Mutating a minibinder against bacterial alanine dehydrogenase

The surface that the binder covered on bacterial alanine dehydrogenase comprised the edge of a beta sheet, a neighbouring helix and the loops around them. The starting binder, 87 residues long, laid its first strand along that edge and its first helix beside it. All structures and binding changes described here were predicted by a computational model, and none was observed experimentally.

Target sequence: MKIGVPKEIKDKENRVALTPAGARALVEAGHEVLVQGGAGLGSGFLDTEYLAAGARSVGVEEAWDAELVLKVKNPSNRNMAI

Starting binder: ENRLSRVRINFSTPPSDEILVRLITEIDRLFKKFRTTNVSKSTAKKYFKKLANAVFSGEDPDFLDDFDDDFDFDDDFDDFDVEVEFP

The predicted pose of the binder on its target:
Amino acid sequence: MKIGVPKEIKDKENRVALTPAGARALVEAGHEVLVQGGAGLGSGFLDTEYLAAGARSVGVEEAWDAELVLKVKNPSNRNMAI
Amino acid sequence: ENRLSRVRINFSTPPSDEILVRLITEIDRLFKKFRTTNVSKSTAKKYFKKLANAVFSGEDPDFLDDFDDDFDFDDDFDDFDVEVEFP
Repeated sequence: MKIGVPKEIKDKENRVALTPAGARALVEAGHEVLVQGGAGLGSGFLDTEYLAAGARSVGVEEAWDAELVLKVKNPSNRNMAI
Repeated sequence: ENRLSRVRINFSTPPSDEILVRLITEIDRLFKKFRTTNVSKSTAKKYFKKLANAVFSGEDPDFLDDFDDDFDFDDDFDDFDVEVEFP
């Protein structure tokens, strides 16, 4: 499956939905992992770590054009309306 | 012509690698099924939410096979949210 991991640009979101270790696990399972350049920087993960895991570093359009997009849920005011 | 084109999962806390791999593998299986089956947007969303909830809870997602359970799966989960896209 083609899996996209876009960079979280909303407000103060420093987390990333997929770590380099998770990306490696998905690549080993036979999935194509497309990580937007800089997506892991807020969590301290370099683009080179994702590349070493077997993922691709891509632009925003390619990351969002995937079949499955992984994001973090913002715990801010948007989520208070439970 | 309105076929499932994309799934988006928003995590409150990203899961462990093992759970993530299992989740993605099951999502891929269900996604491919829905691209060949004419399903509504709301039905597809319910199945993906139920699938993800089962995986996160450590339950077996095989209950989704030919299962019609649209009755009570409108729980709001703080752990994740699922969105589906149709062209």

Each mutant was made from the template, meaning the best design so far, and compared with it. Mutations always refer to the binder.

The first mutant combined V7L, I9D and L20H. Strand residues V7 and I9 had made backbone hydrogen bonds to the target and touched its L68, while helix residue L20 lay against target L18. Predicted affinity went sharply down. The model could not place the binder reliably, so no new contacts could be read. Putting a charge and a polar ring among leucines was a plausible cause.

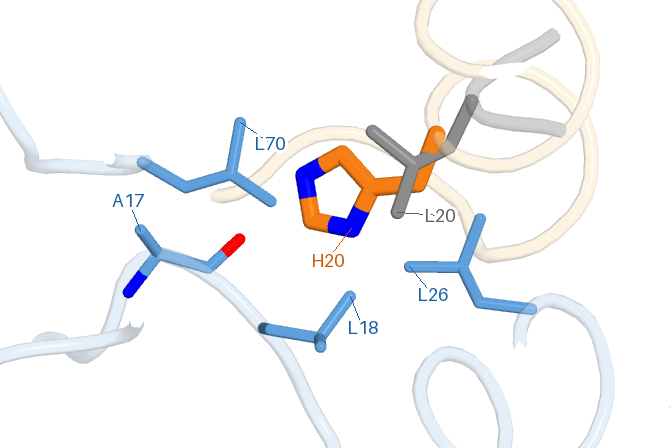
L20H near target L18, L26 and L70, with the old side chain in gray, the new one in orange and target residues in blue. Only one of the repeated predictions is pictured each time, with dashes for its possible hydrogen bonds; the text counts only contacts that most of the models share.

Next came R6E, F11N and D78N. R6 had hydrogen-bonded to the backbone of target W64 and A66 and formed a salt bridge with D65; F11 had rested on target L70, and D78 had grazed target K73. Predicted binding was impaired. E6 touched only target V69, and N11 kept its backbone bonds but left L70. These losses probably outweighed a new hydrogen bond from N78 to target K73.

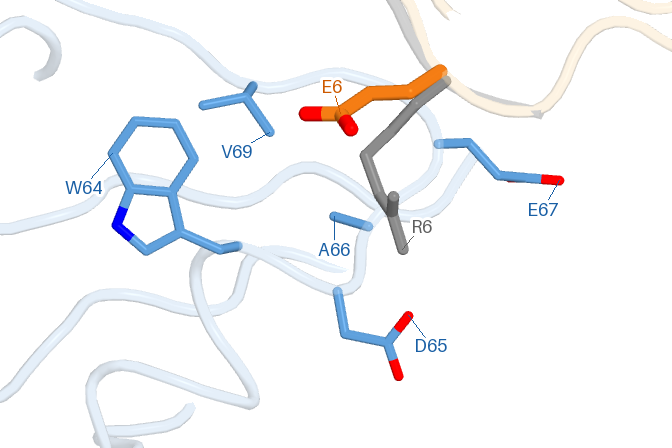
R6E beside target W64, D65, A66, E67 and V69.

Another mutant carried I9A, I24R, D76G and D78E. I9 had touched target L68, and I24 had nestled among target I3, L26, H31, L68 and L70; the two loop aspartates made little or no contact. This binder was predicted to be far weaker than the template. No dependable complex emerged. Burying arginine in a largely nonpolar pocket is costly, making I24R a likely contributor.

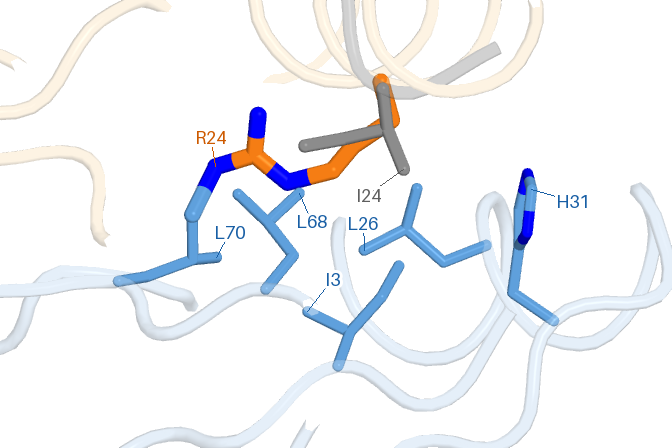
I24R among target I3, L26, H31, L68 and L70.

I24Y, I27W and F31V altered one face of the binder helix. I24 had occupied the pocket, I27 had touched target M1 and L68, and F31 had covered target M1 and E67. The mutations hurt predicted binding severely. Again the binder's position was uncertain. Two large rings may have crowded the interface while valine left a gap farther along.

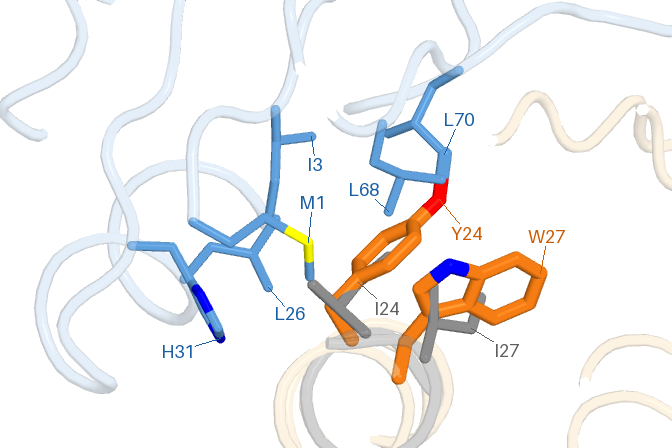
I24Y and I27W with target M1, I3, L26, H31, L68 and L70.

F31W, D78E and D81K followed. F31 had lain over target M1 and E67, while D81 touched target K73 and D78 brushed it. Predicted affinity stayed flat, and the template was kept. W31 retained both partners, E78 remained peripheral and K81 had no lasting contact. One aromatic ring could apparently replace another at position 31.

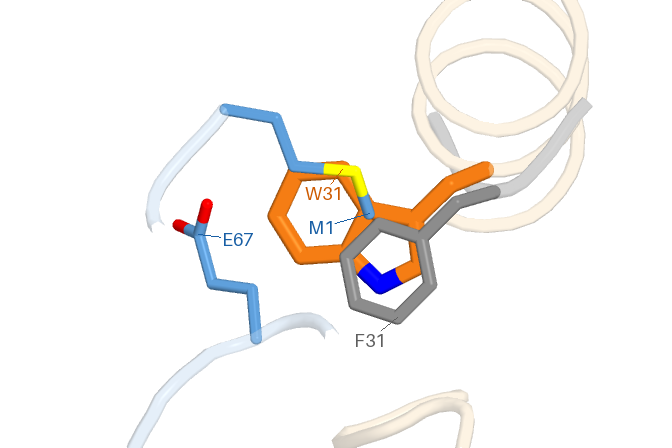
F31W beside target M1 and E67.

In the mutant with V7I, N10I and I24L, the original residues had contacted target L68, K73 and the pocket, respectively. Predicted binding was preserved, without an advance on the template. I7 and I10 kept their partners, and L24 lost only target H31, which binder T25 now hydrogen-bonded. R6 lost its backbone hydrogen bonds. Similar aliphatic side chains seemed interchangeable at positions 7 and 24.

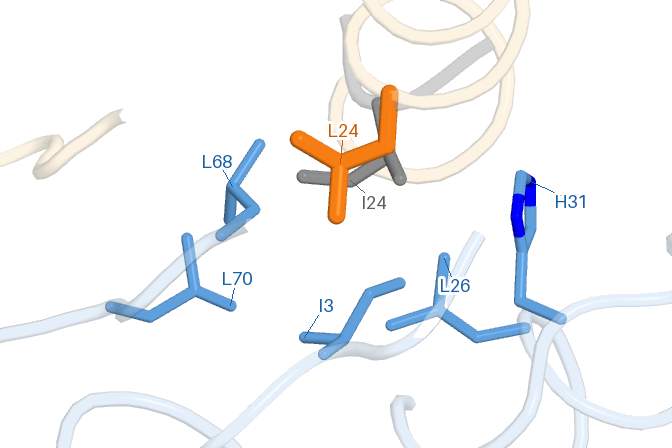
I24L among target I3, L26, H31, L68 and L70.

P14K, I27V and D81Q replaced residues that had touched target A17, target M1 and L68, and target K73, respectively. The resulting binder was comparable to the template in predicted strength and was not kept. All three new residues maintained those contacts, although binder D17 left target A21. Lysine's hydrocarbon stem could presumably meet an alanine much as proline had.

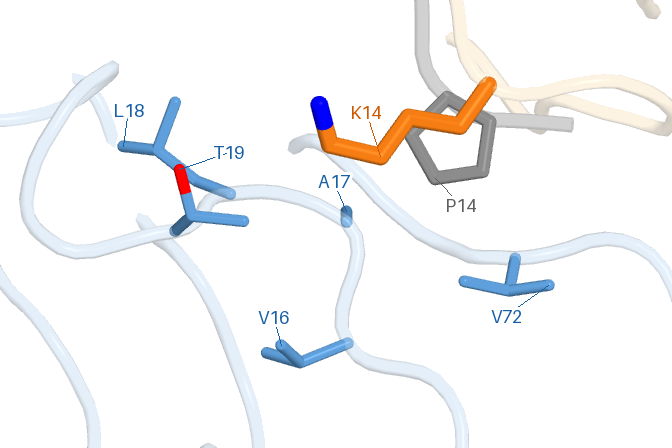
P14K near target V16, A17, L18, T19 and V72.

Three tryptophans were introduced by I9W, V21W and F80W. I9 had rested on target L68 and V21 on target A25 and L26, while F80 skimmed target K73. The set made no real difference to predicted binding, and the template stood. W9 kept its backbone bonds but left L68, W21 touched only A25, and W80 stayed marginal. Strand pairing depends on the main chain, which may explain why so large a residue was tolerated at position 9.

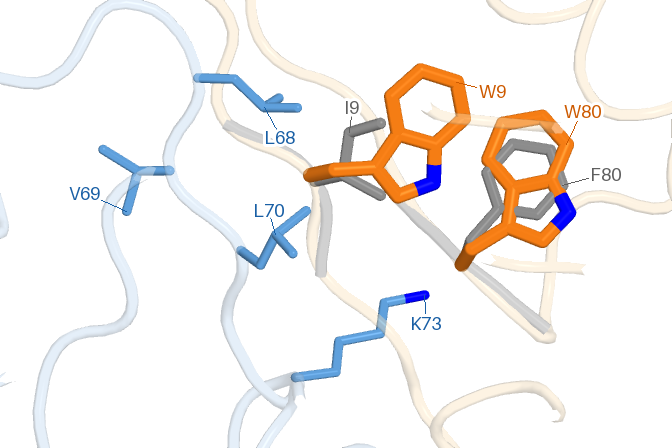
I9W and F80W with target L68, V69, L70 and K73.

The next mutant contained N10Y, I24Y, F77M and D78E. N10 had touched target K73, F77 and D78 had only brushed it, and I24 had filled the pocket. Predicted affinity went down. Y10 reached target W64 and K71 as well, Y24 lost target H31, and binder R8 took over the backbone hydrogen bonds of R6. Both mutants containing I24Y had now fared poorly, suggesting that tyrosine was too bulky there.

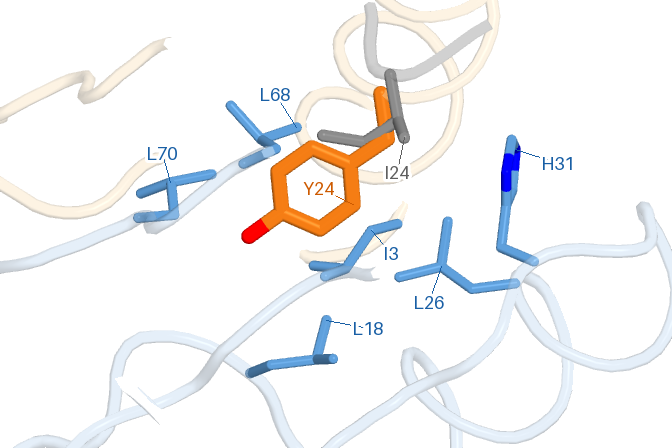
I24Y among target I3, L18, L26, H31, L68 and L70.

R8I, D17P and L20M were then combined. R8 had lain against target W64 and V69, D17 against target A21 and G22, and L20 against target L18. Predicted binding was improved, and this mutant became the template. I8 and P17 kept the old partners, while M20 also reached target L26 and L70; R6 lost its salt bridge. Flexible methionine probably filled the nonpolar surface better, though isoleucine also favors strands and proline suits the start of a helix, so the credit could not be divided.

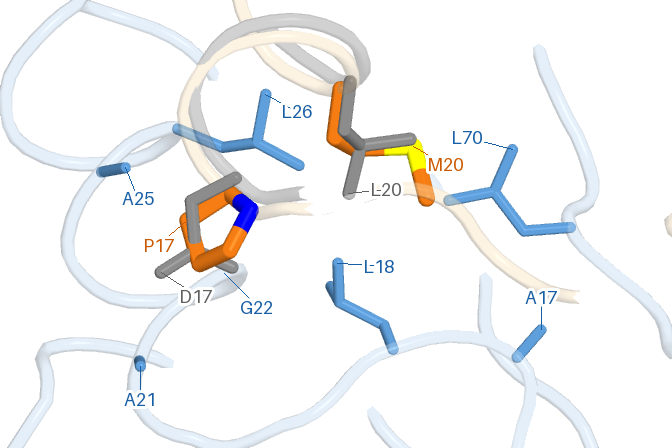
L20M and D17P with target A17, L18, A21, G22, L26 and L70.

F11M, I24V and P61L were made on this template. F11 had touched target L70, I24 had sat in the pocket, and P61 had no persistent contact. This binder was predicted to be stronger and became the template in turn. M11 kept L70 and the strand pairing, V24 gave up L70, and binder I9 left target L68. Target K73 gained a hydrogen bond from binder D78 and a salt bridge from D81. The smaller side chains may have fitted better around M20, which already reached L70.

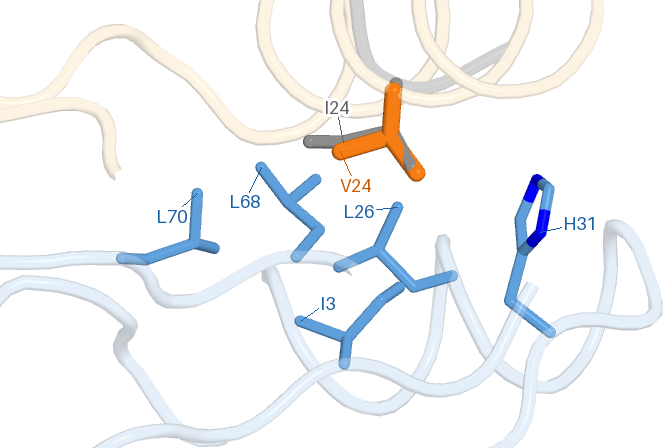
I24V among target I3, L26, H31, L68 and L70.

With N10E, S12K and D28M, charges changed at three sites. N10 had touched target K73, S12 had made a backbone hydrogen bond to target R15, and D28 had met target M1 and H31. The mutations neither helped nor hurt predicted binding and were set aside. Every one of those contacts survived, suggesting that none required the original side chain.

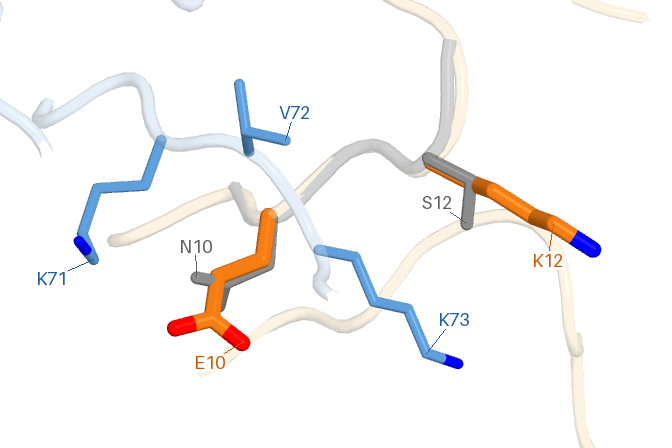
N10E and S12K near target K71, V72 and K73.

I9H, P17S and D28N came next. I9 had paired with target V69 and K71, P17 had covered target A21 and G22, and D28 had touched target M1 and H31. Predicted affinity fell. H9 still paired, S17 traded its packing for a hydrogen bond to the G22 backbone, and N28 lost H31. The salt bridge from binder D81 also disappeared. Polar groups at positions 9 and 17 may have suited their nonpolar surroundings poorly.

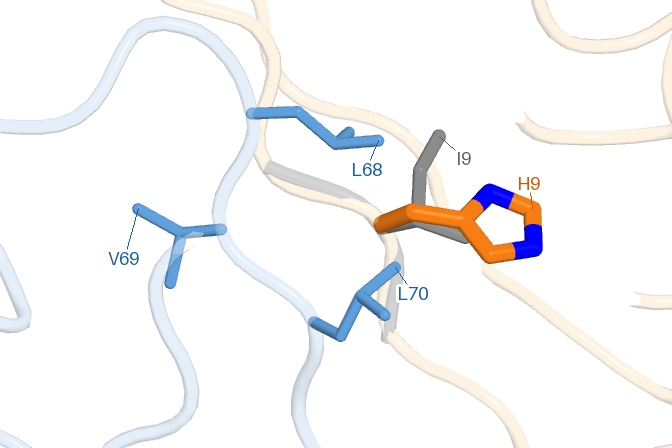
I9H beside target L68, V69 and L70.

P14G, V21P and D81E replaced residues that had contacted target A17, target A25 and L26, and target K73, respectively. Predicted binding was greatly impaired. G14 hardly reached A17, P21 lost L26, and E81 made no salt bridge. Since V21W had lost L26 without penalty, backbone effects were a likelier explanation: proline within a helix breaks its hydrogen bonding, and glycine loosens a loop.

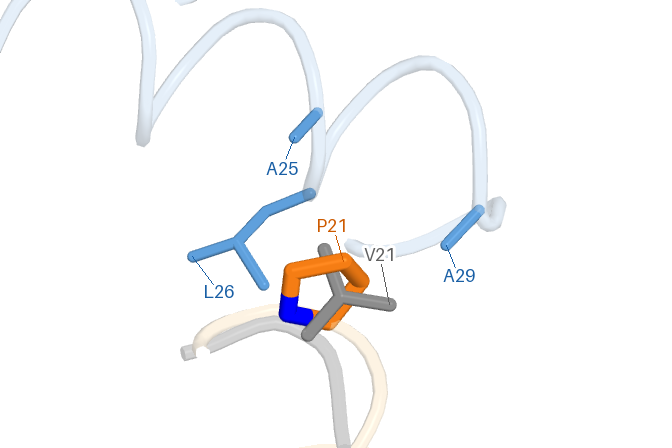
V21P beside target A25, L26 and A29.

Another mutant brought together P14V, D28F, F31H and F80W. P14 had touched target A17, D28 target M1 and H31, and F31 target M1 and E67, while F80 grazed target K73. The binder was predicted to be weaker than the template. V14 and W80 behaved like their predecessors, and F28 added target I3, E67 and L68. However, the new histidine made no stable contact, binder I27 left target M1, and the D81 salt bridge was lost. The ring at position 28 may simply have displaced its neighbours.

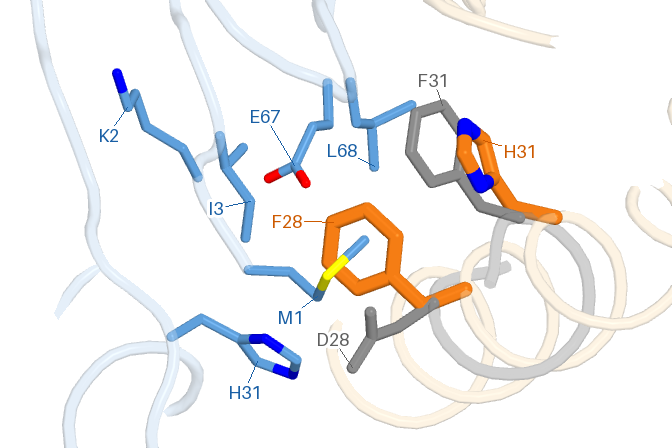
D28F and F31H with target M1, I3, H31, E67 and L68.

S5K, N10S, T25D and F67V were tested together. S5 had brushed target A66 and E67, N10 had touched target K73, T25 had grazed target H31, and F67 had no steady partner. The mutations helped predicted binding, giving a new template. D25 hydrogen-bonded to target H31 and binder I9 again touched target L68, while K5, S10 and V67 changed little in their contacts. A carboxylate is a good partner for histidine, but the contribution of T25D was not isolated.

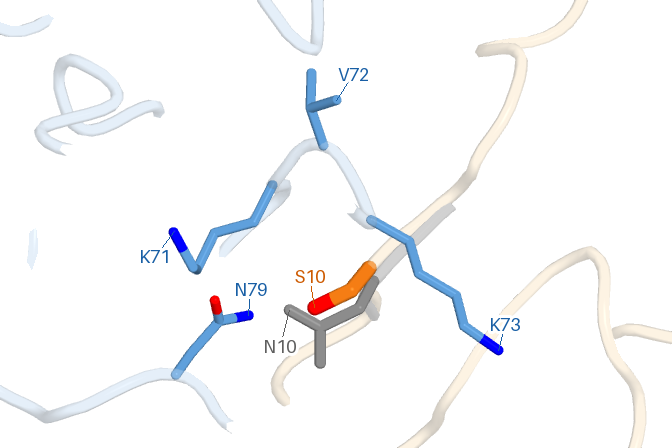
N10S near target K71, V72, K73 and N79.

R6L, D28G, R35Q and F77K followed. R6 had hydrogen-bonded to the target backbone at W64 and A66, and D28 had touched target M1 and H31. In this template R35 formed a salt bridge with target E67, and F77 made a backbone hydrogen bond to target K73. Predicted affinity dropped. L6 lay against target E67, L68 and V69, G28 scarcely met M1, and Q35 and K77 lost their partners. The added nonpolar contact apparently did not repay so many losses.

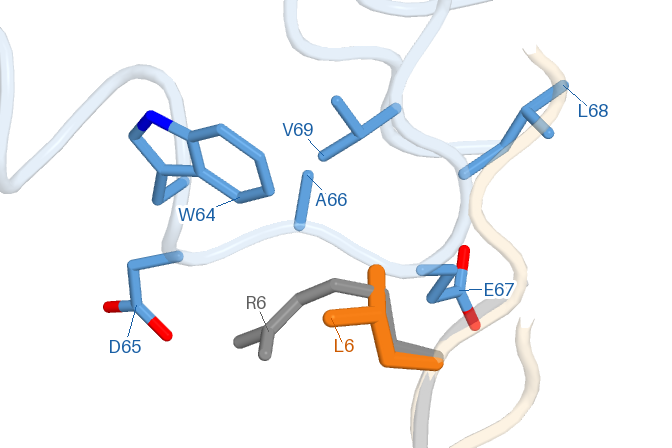
R6L beside target W64, D65, A66, E67, L68 and V69.

The mutant with K5F, R6K and I27V revisited this region. K5 had skimmed target A66 and E67, R6 had bonded to the backbone of target W64 and A66, and I27 had touched target M1 and L68. Predicted binding was preserved, and the template remained. F5 stayed peripheral, K6 kept the W64 bond and V27 kept both partners. A new salt bridge from binder R3 to target D65 may have offset the lost bonds of binder R35 and F77.

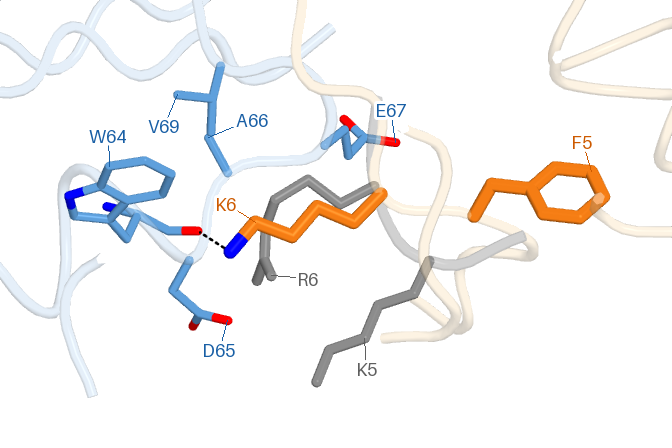
R6K and K5F beside target W64, D65, A66, E67 and V69.

S12D, D28E and F31M were also combined. S12 had hydrogen-bonded to target R15, while D28 and F31 had shared target M1 and touched target H31 and E67, respectively. This binder was weaker than the template by prediction. D12 kept its bond, but E28 lost target H31, and both M31 and binder I27 left target M1. Poorer coverage of that methionine was a likely cause, although binder F77 also lost its bond to target K73.

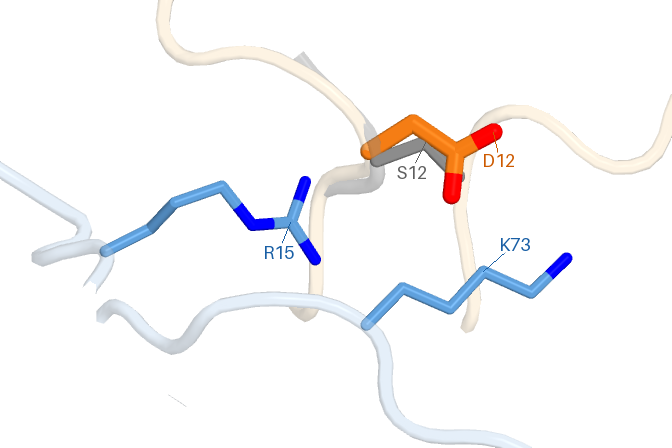
S12D near target R15 and K73.

The best design overall was therefore the template carrying S5K, R8I, N10S, F11M, D17P, L20M, I24V, T25D, P61L and F67V. It had a confidently modelled interface and was predicted to bind far better than the starting binder.

Final binder: ENRLKRVIISMSTPPSPEIMVRLVDEIDRLFKKFRTTNVSKSTAKKYFKKLANAVFSGEDLDFLDDVDDDFDFDDDFDDFDVEVEFP

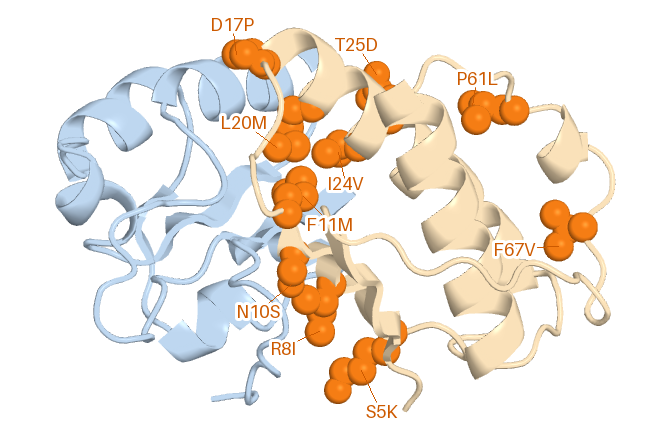
The final complex, with the target in pale blue, the binder in pale orange and side chains that differ from the start as orange spheres.

Because every mutant carried several mutations, the preferences at single positions remain inferences. The predictions favored a binder strand whose positions 7, 9 and 11 paired with target E67, V69, K71 and K73, with nonpolar side chains from 7 to 9 and at 11. They favored a basic residue at 6, able to donate hydrogen bonds to the target backbone near W64, while position 10 accepted varied chemistry.

Along the binder helix, the predictions favored proline at 17, methionine at 20 and modest aliphatic residues at 24 and 27, covering the nonpolar surface around target L26, L68 and L70. An aromatic ring at 31, phenylalanine or tryptophan, suited target M1. Polar partners belonged at the rim: aspartate at 25 for target H31, arginine at 35 for target E67 and, less essentially, aspartate at 81 for target K73. The changes to avoid were those found in mutants predicted to be weaker: polar residues at 9, 11 or 20, arginine or tyrosine at 24, proline inside the helix at 21, and substitutions that pulled positions 27 and 31 away from target M1.